# A nanobody against a bacterial DUF86 protein

Our starting design is a nanobody that sits against helices from both ends of its target, a bacterial DUF86 domain-containing protein.

The target: MEADQLGRLRDILEAARLIARYVANTSENAFLGDTQKQDAVIRRLEIIGEATAHLNENTRREVPALPFRKMRGMRNIVAHEYANVNLKIVWEVATVHVPEVCAALEQFFARQEE

The starting nanobody: QVQLVESGGGLVQAGGSLRLSCAASGFDFDDSIMRWYRQAPGKEREWVAAIVNYNGRTYYADSVKGRFTISRDNAKNTVYLQMNSLKPEDTAVYYCNVLEFSPRGSVDKYWGQGTQVTVSA

Co-folded model of the target and the binder:
């Protein structure tokens, strides 16, 4: 895997871990009333979506556990509909799908070989 | 500077146990992924186990599942490999490894010097 591709996977993992910290010990109702936390999560989703767009086909084959279709959807939800962002969908992505991204990348880096 | 120092290797009879240690310094231990590899004479280096230090999640190669346990002590910046039910085919130099996420956007690997494990029949 090329060094720039490893760097983008690292960026995705770091963003995903930040989202996990932002929503830790937070209820959905608390999230829906917290504009600062909402903005922080949305910014990290944008980073994940941008980094995902730069992953090449070979990288996608080497990390098959990553939910690439869902990750592309993250970018589209935030980038296309910022004025109409559905915060319940943002909450679901942050609490259900981002943990899948974390787990897949942790396993990849845990087992990474030359 | 990143330093990884393995210890605890030695000679043991088949069926025996050893505990390897990897003392770490020069990076954020609590925010790292650390791994054990081994290399037998004439063979390629083989991944054995890994631990995600920030959440405690562990992973194992199929060849060692149920026999080896990776663990950590964040207060001591140390990762352990408890090896039970050892077999002659476990004979190798065991290496500790860390992935460091550089501020410059690279993913860098650092290796320890290795510790010899020899399992006699």
């Amino acid at each position: 895997m090329e060094a720039d591709q490893l760097g983008r996977l690292r960026d995705i993992l770091e963003a995903a871990r930040l989202i996990a910290r932002y929503v830790a010990n937070t209820s959905e109702n608390a999230f829906l009333g917290d504009t600062q936390k909402q903005d922080a999560v949305i910014r990290r989703l944008e980073i994940i979506g941008e980094a995902t767009a730069h992953l090449n086909e070979n990288t996608r084959r080497e990390v098959p556990a990553l939910p690439f279709r869902k990750m592309r959807g993250m970018r589209n939800i935030v980038a296309h509909e910022y004025a109409n962002v559905n915060l319940k969908i943002v909450w679901e992505v942050a609490t259900v799908h981002v943990p899948e991204v974390c787990a897949a990348l942790e396993q990849f880096f845990a087992r990474q070989e030359e | 500077q990143v330093q990884l120092v393995e210890s605890g290797g030695g000679l043991v009879q088949a069926g025996g146990s050893l505990r390897l240690s990897c003392a770490a310094s020069g990076f954020d231990f609590d925010d790292s992924i650390m791994r054990w590899y081994r290399q037998a004479p004439g063979k390629e280096r083989e991944w054995v186990a890994a631990i995600v230090n920030y959440n405690g999640r562990t992973y194992y190669a199929d060849s060692v599942k149920g026999r080896f346990t990776i663990s950590r002590d964040n207060a001591k910046n140390t990762v352990y490999l408890q090896m039970n039910s050892l077999k002659p085919e476990d004979t190798a130099v065991y290496y500790c490894n860390v992935l460091e996420f550089s501020p410059r956007g690279s993913v860098d690997k650092y290796w320890g010097q290795g510790t010899q494990v020899t399992v006699s029949a």

Every structure and every shift in binding here comes from computation, not measurement. Residues are numbered sequentially along each chain, not by an antibody scheme.

The nanobody's CDR1 and nearby framework meet target residues F109 through Q112, where a helix gives way to the tail, and CDR1 also reaches target R17. CDR2 gathers around target E106, while CDR3 lies across target L6, R10, L13, E14 and F109. Each candidate makes one substitution in the current lead, initially this design.

## CDR3 and CDR2 along the N-terminal helix

We begin with G105->H, at a CDR3 glycine that only grazes target G7 and R10. Modelled in the complex, this candidate seems no different as a binder, so the lead stays. The histidine rests against target D11 and hydrogen-bonds to it, apparently for no net gain.

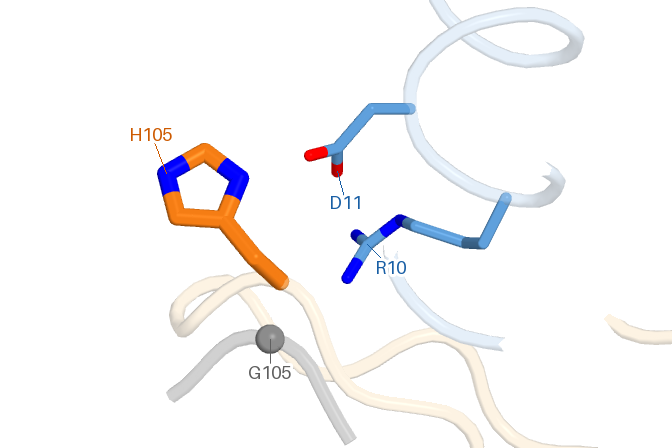
G105->H beside target R10 and D11, with the old residue gray, the new one orange and target residues blue. Dashes in these pictures mark polar contacts in a single prediction; a bond that most other predictions lack is treated as absent in the text.

Y54->L changes a CDR2 tyrosine that lies against target R17 and E106 and hydrogen-bonds to the latter. With this substitution, the binder is predicted to underperform the current lead. Leucine keeps only the R17 contact, and binder D31 trades its salt bridge to R17 for a backbone hydrogen bond. The tyrosine probably helps by spanning both helices.

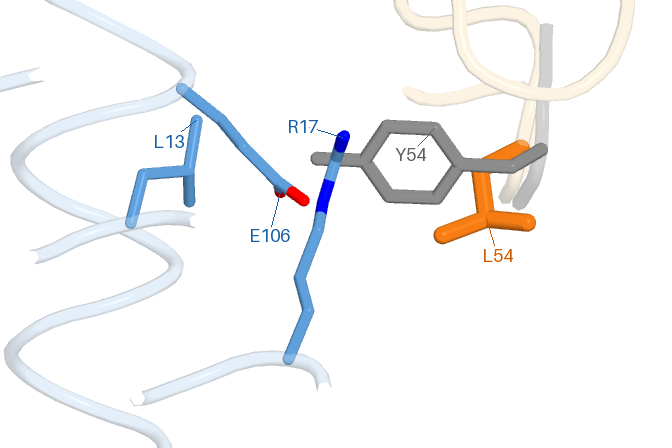
Y54->L with target L13, R17 and E106.

F101->Y adds a hydroxyl to a CDR3 ring nestled among target R10, L13, E14 and F109. Predicted affinity worsens. The tyrosine now touches G7 and R10 and hydrogen-bonds to D11, while binder S102 and V107 lose contacts. Satisfying the hydroxyl may draw the ring away from its nonpolar seat.

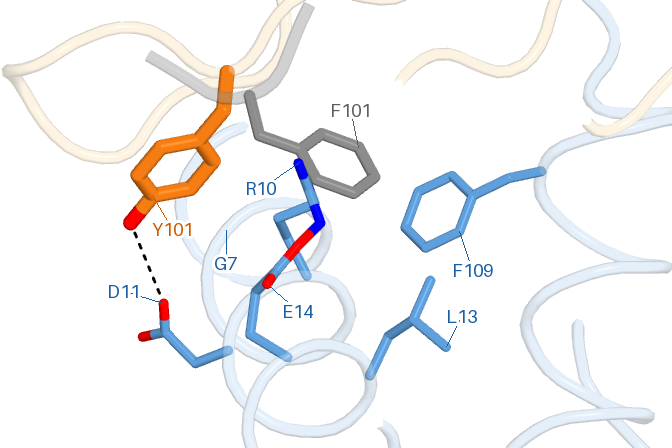
F101->Y with target G7, R10, D11, L13, E14 and F109.

## The end of the C-terminal helix

R35->K replaces a CDR1 arginine that leans on target A110 and hydrogen-bonds to the backbone of F109 and Q112. The computed verdict is much weaker binding than the current lead's. Lysine keeps those contacts, but binder I33 and V107 both lose touch with target F109. Arginine's reach and flat tip may set a geometry that charge alone cannot.

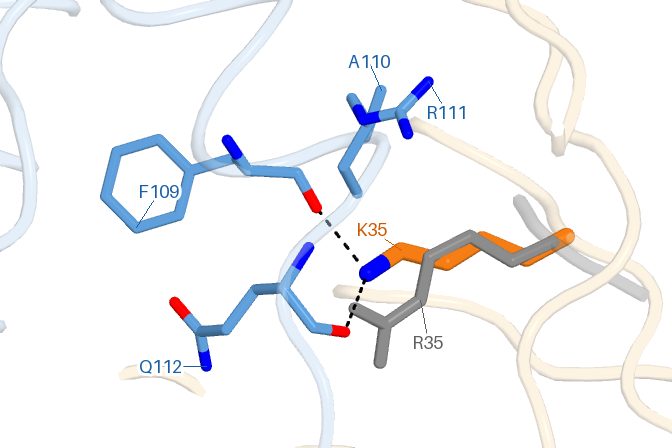
R35->K with target F109, A110, R111 and Q112.

## Around target R10 and R17

P103->S replaces a CDR3 proline that just brushes target R10. In the model, this candidate appears to bind more strongly, and it becomes the current lead. Serine itself hardly engages R10, but binder G105 gains a backbone hydrogen bond to target D11. Meanwhile, binder F101 leaves L13 and E14, and binder S102 loses its bond to R10. Removing proline's constraint plausibly lets the loop settle more comfortably.

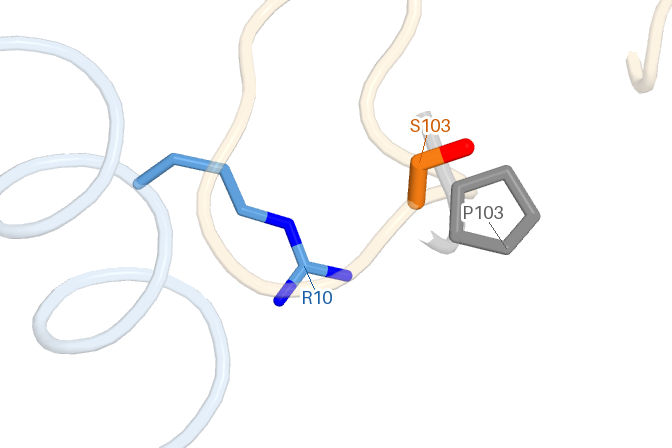
P103->S beside target R10.

D31->E lengthens a CDR1 acid that pairs with target R17 and sits near the like-charged E14. With glutamate here, the binder is expected to track the current lead closely, and we keep aspartate. The salt bridge survives and the close approach to E14 disappears, suggesting that either acid can serve.

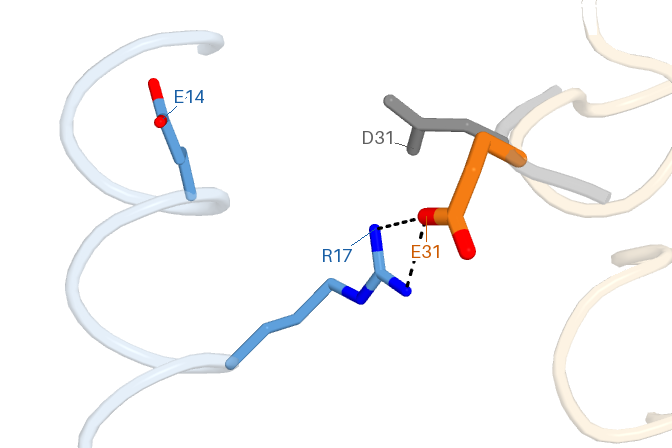
D31->E with target E14 and R17.

## From target E106 to the tail

N55->D puts a charge on a CDR2 residue that hydrogen-bonds to target E106. Predicted affinity falls sharply. The model finds no reliable placement for this candidate, so we have only chemistry to go on: an amide that can donate to glutamate becomes an acid likely to repel it.

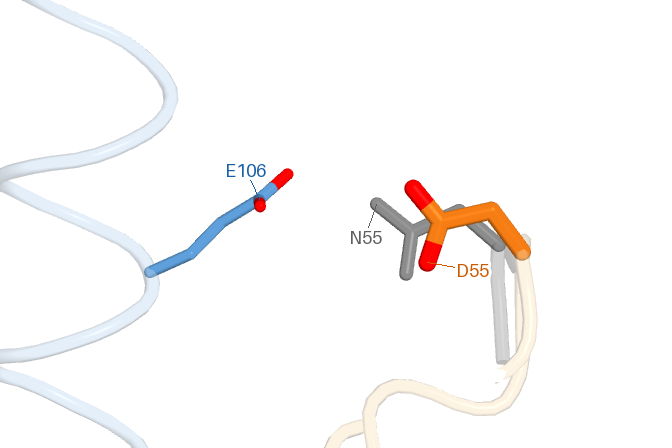
N55->D, overlaid on the current lead's pose, near target E106.

R35->I puts a branched hydrocarbon where arginine touches target A110 and bonds to the backbone of F109 and Q112. The prediction is greatly weakened binding. The resulting pose is uncertain, but isoleucine's side chain cannot donate hydrogen bonds, which probably matters at a helix end with exposed carbonyls.

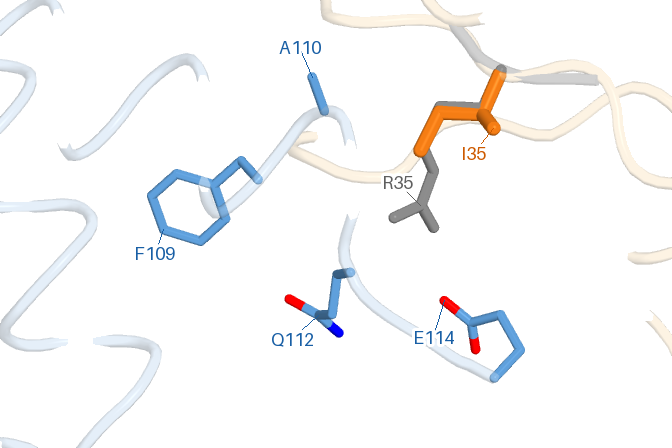
R35->I, overlaid on the current lead's pose, with target F109, A110, Q112 and E114.

R57->D reverses a CDR2 charge that, in this lead, only skims target A103 and E106. The modelled candidate looks like a far weaker binder. Aspartate lands close to E106, and repulsion likely outweighs the contact that binder F101 regains with target L13.

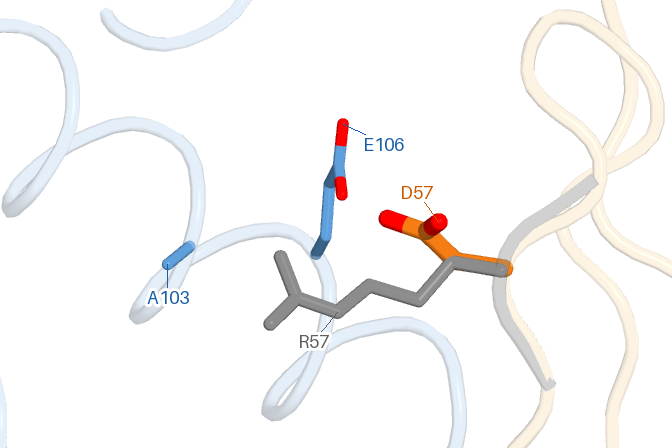
R57->D with target A103 and E106.

## CDR3 over target R10 and D11

G105->R revisits the glycine, which now has a backbone hydrogen bond to target D11. Carrying arginine, the binder is predicted to fall behind the current lead. That bond disappears, no salt bridge replaces it, and the arginine merely brushes target R10. The loop's present shape may depend on glycine's backbone freedom.

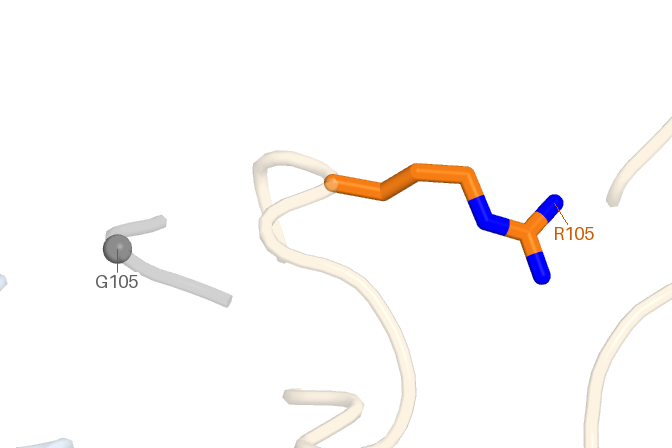
G105->R, with the earlier binder overlaid on the new pose and no target residue near enough to draw.

F101->S removes a ring that rests on target R10 and F109, at a position with a backbone hydrogen bond to R10. Computed affinity drops steeply. Serine hydrogen-bonds to R10 but loses the packing, and binder G105 and V107 let go of target D11 and F109, respectively. Nonpolar bulk here seems to support the surrounding loop.

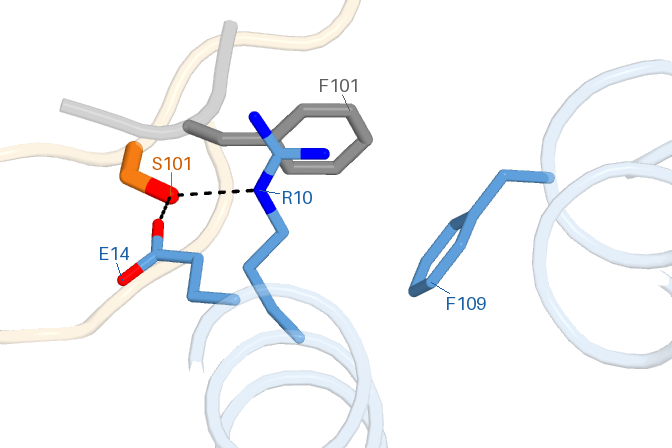
F101->S with target R10, E14 and F109.

F101->L exchanges that same ring, against target R10 and F109, for a branched aliphatic chain. The prediction is improved binding, and this becomes the current lead, with P103->S carried along. Leucine keeps both the packing and the backbone bond at R10, though it gives up F109. The contacts alone don't explain the gain; perhaps a smaller hydrophobe fits with less strain.

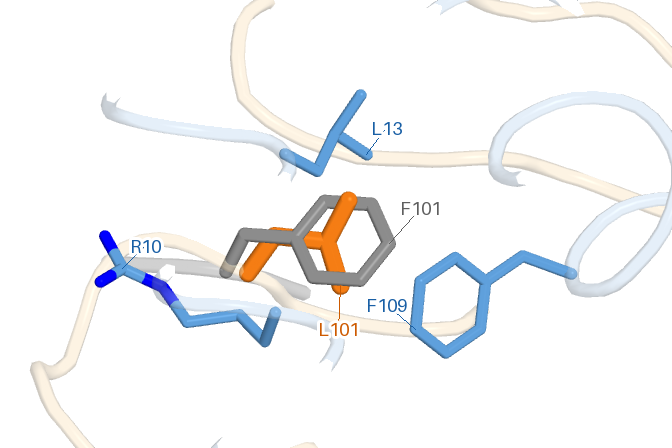
F101->L with target R10, L13 and F109.

## CDR1 against target F109 and A110

R35->M offers a long, neutral chain in place of the arginine that contacts target A110 and the backbone of F109 and Q112. Modelled with the target, it seems a much weaker binder. No dependable pose emerges. Taken with lysine and isoleucine, this suggests that the site needs arginine's combination of length and hydrogen-bonding geometry.

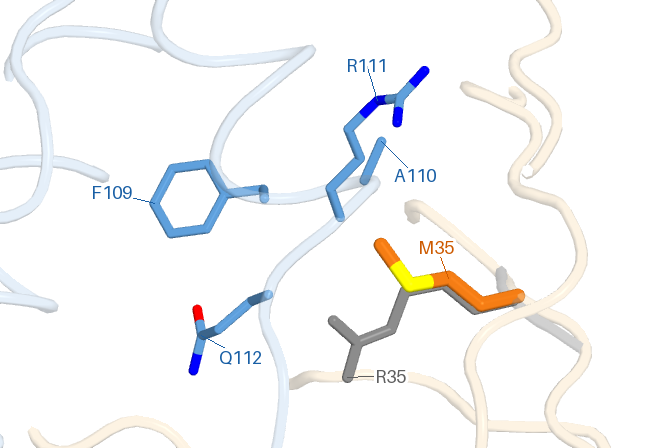
R35->M, overlaid on the current lead's pose, with target F109 through Q112.

I33->V trims one carbon from a side chain pressed against target F109 and A110. As long as valine is present, the binder is expected to trail the current lead by a wide margin. Both contacts persist, so they don't account for the loss, although a looser fit might.

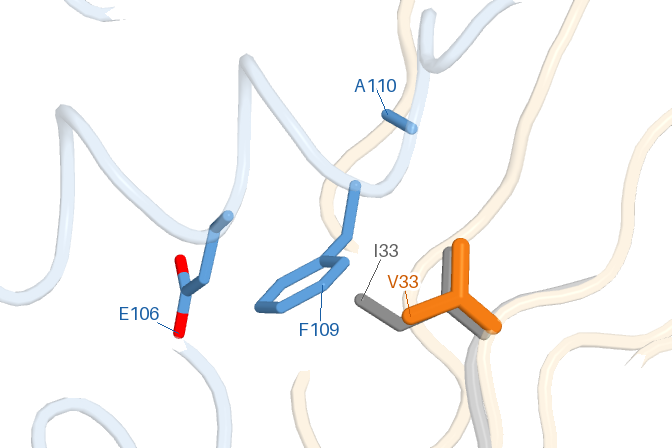
I33->V with target E106, F109 and A110.

## The flanks at target D11 and Q107

G105->S adds a small polar side chain at the backbone link to target D11. Predicted affinity is greatly reduced. Serine makes no lasting contact, binder L101 leaves target R10, and binder V107 leaves target L6. Histidine was tolerated before P103->S, so the preference for glycine may belong to the altered loop.

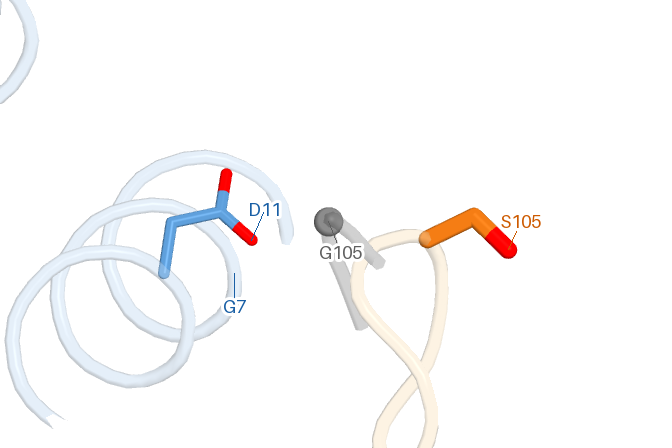
G105->S with target G7 and D11.

Y59->N shrinks a CDR2 aromatic that covers target Q107 and A110. The computed call is far weaker binding than the current lead's. The complex cannot be placed with confidence, but a short amide is unlikely to replace the ring's broad contact with the helix.

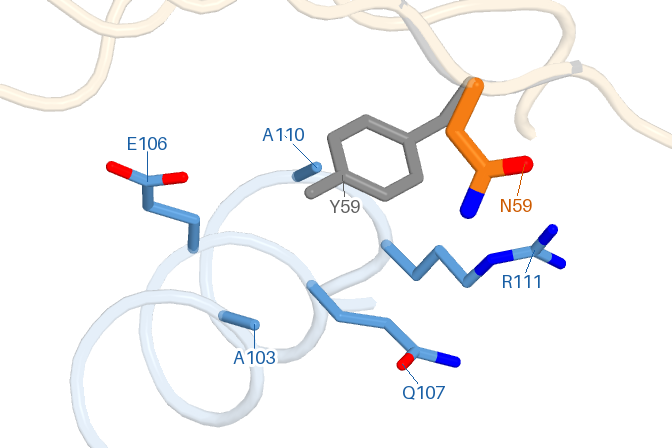
Y59->N, overlaid on the current lead's pose, with target A103, E106, Q107, A110 and R111.

## CDR3 between target R10 and F109

L101->D puts an acid where leucine rests on target R10 and makes a backbone bond with it. In the modelled complex, this looks like a much poorer binder. A salt bridge to R10 does form, but binder S103 and G105 lose their backbone bonds, and binder V107 leaves target F109. The charge pair apparently cannot make up for nonpolar packing.

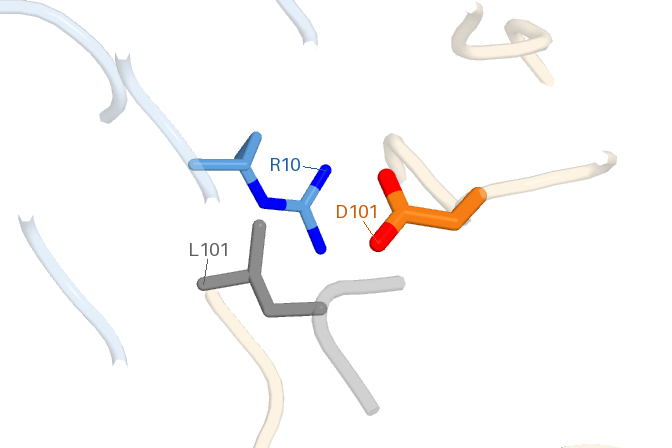
L101->D near target R10, with the earlier binder overlaid on the new pose.

L99->F enlarges a side chain that touches target F109. With phenylalanine included, the binder is predicted to fall well short of the current lead. The ring reaches both F109 and R10, but binder L101 shifts from R10 to R17, and binder G105 loses its bond to D11. The extra bulk probably pushes the loop out of place.

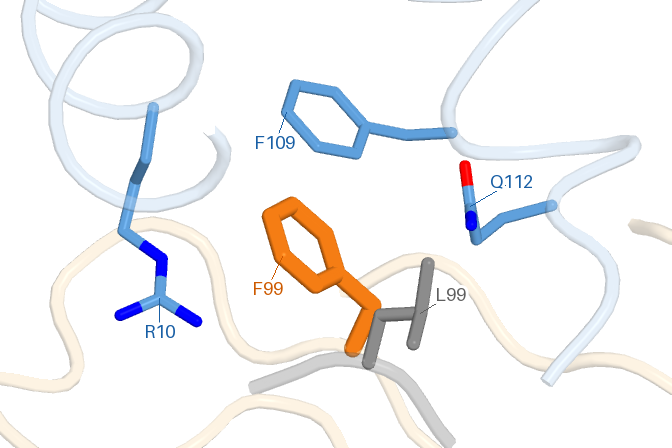
L99->F with target R10, F109 and Q112.

S103->D changes a serine that, in this lead, has a backbone hydrogen bond to target R10. Predicted affinity worsens greatly. Aspartate finds no stable partner, and binder L101 and G105 detach from target R10 and D11. The acid may favor a different loop shape.

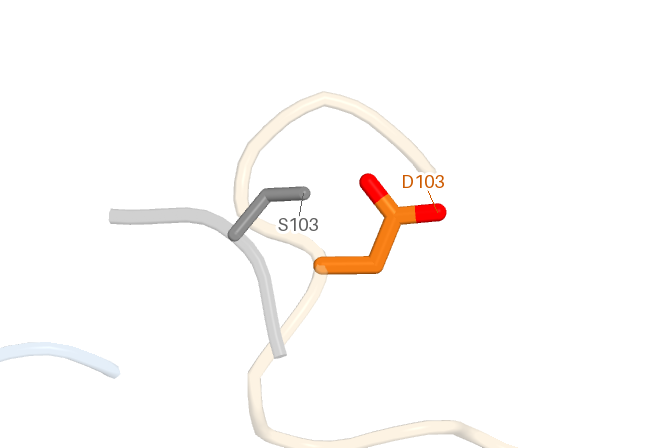
S103->D, with no target residue near enough to draw.

## The whole interface

The best design carries P103->S/F101->L and is predicted to bind far better than the start, with a confidently modelled interface.

Its sequence: QVQLVESGGGLVQAGGSLRLSCAASGFDFDDSIMRWYRQAPGKEREWVAAIVNYNGRTYYADSVKGRFTISRDNAKNTVYLQMNSLKPEDTAVYYCNVLELSSRGSVDKYWGQGTQVTVSA

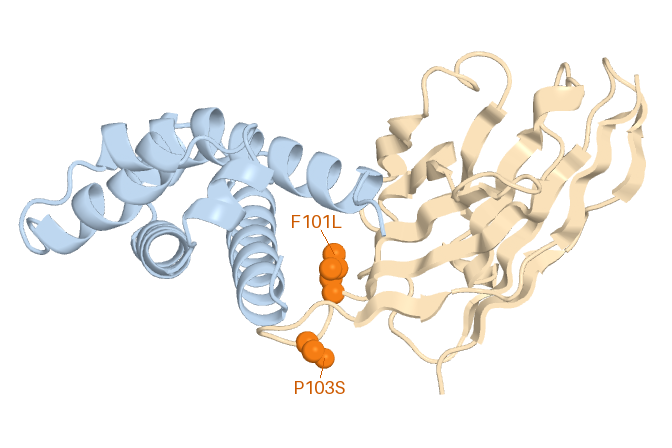
The final complex, with the target pale blue, the binder pale orange and the side chains from P103->S/F101->L as orange spheres.

So what does this target want? Around its F109, A110 and Q112, the predictions favor binder R35 for backbone hydrogen bonds, with I33, Y59 and L99 supplying closely fitted packing. Around target E106, they favor the binder's hydrogen-bond donors Y54 and N55 and the positive R57. Opposite target R17, either acid serves at binder position 31.

Over target R10 and D11, they favor a CDR3 with a medium-sized hydrophobe at 101, serine at 103 and, in that setting, glycine at 105. They argue against replacing binder R35, shrinking 33 or 59, enlarging 99, making 101 polar, or placing acids at 55, 57 or 103. In these models, a new side-chain contact does not pay when it costs the loop its backbone hydrogen bonds.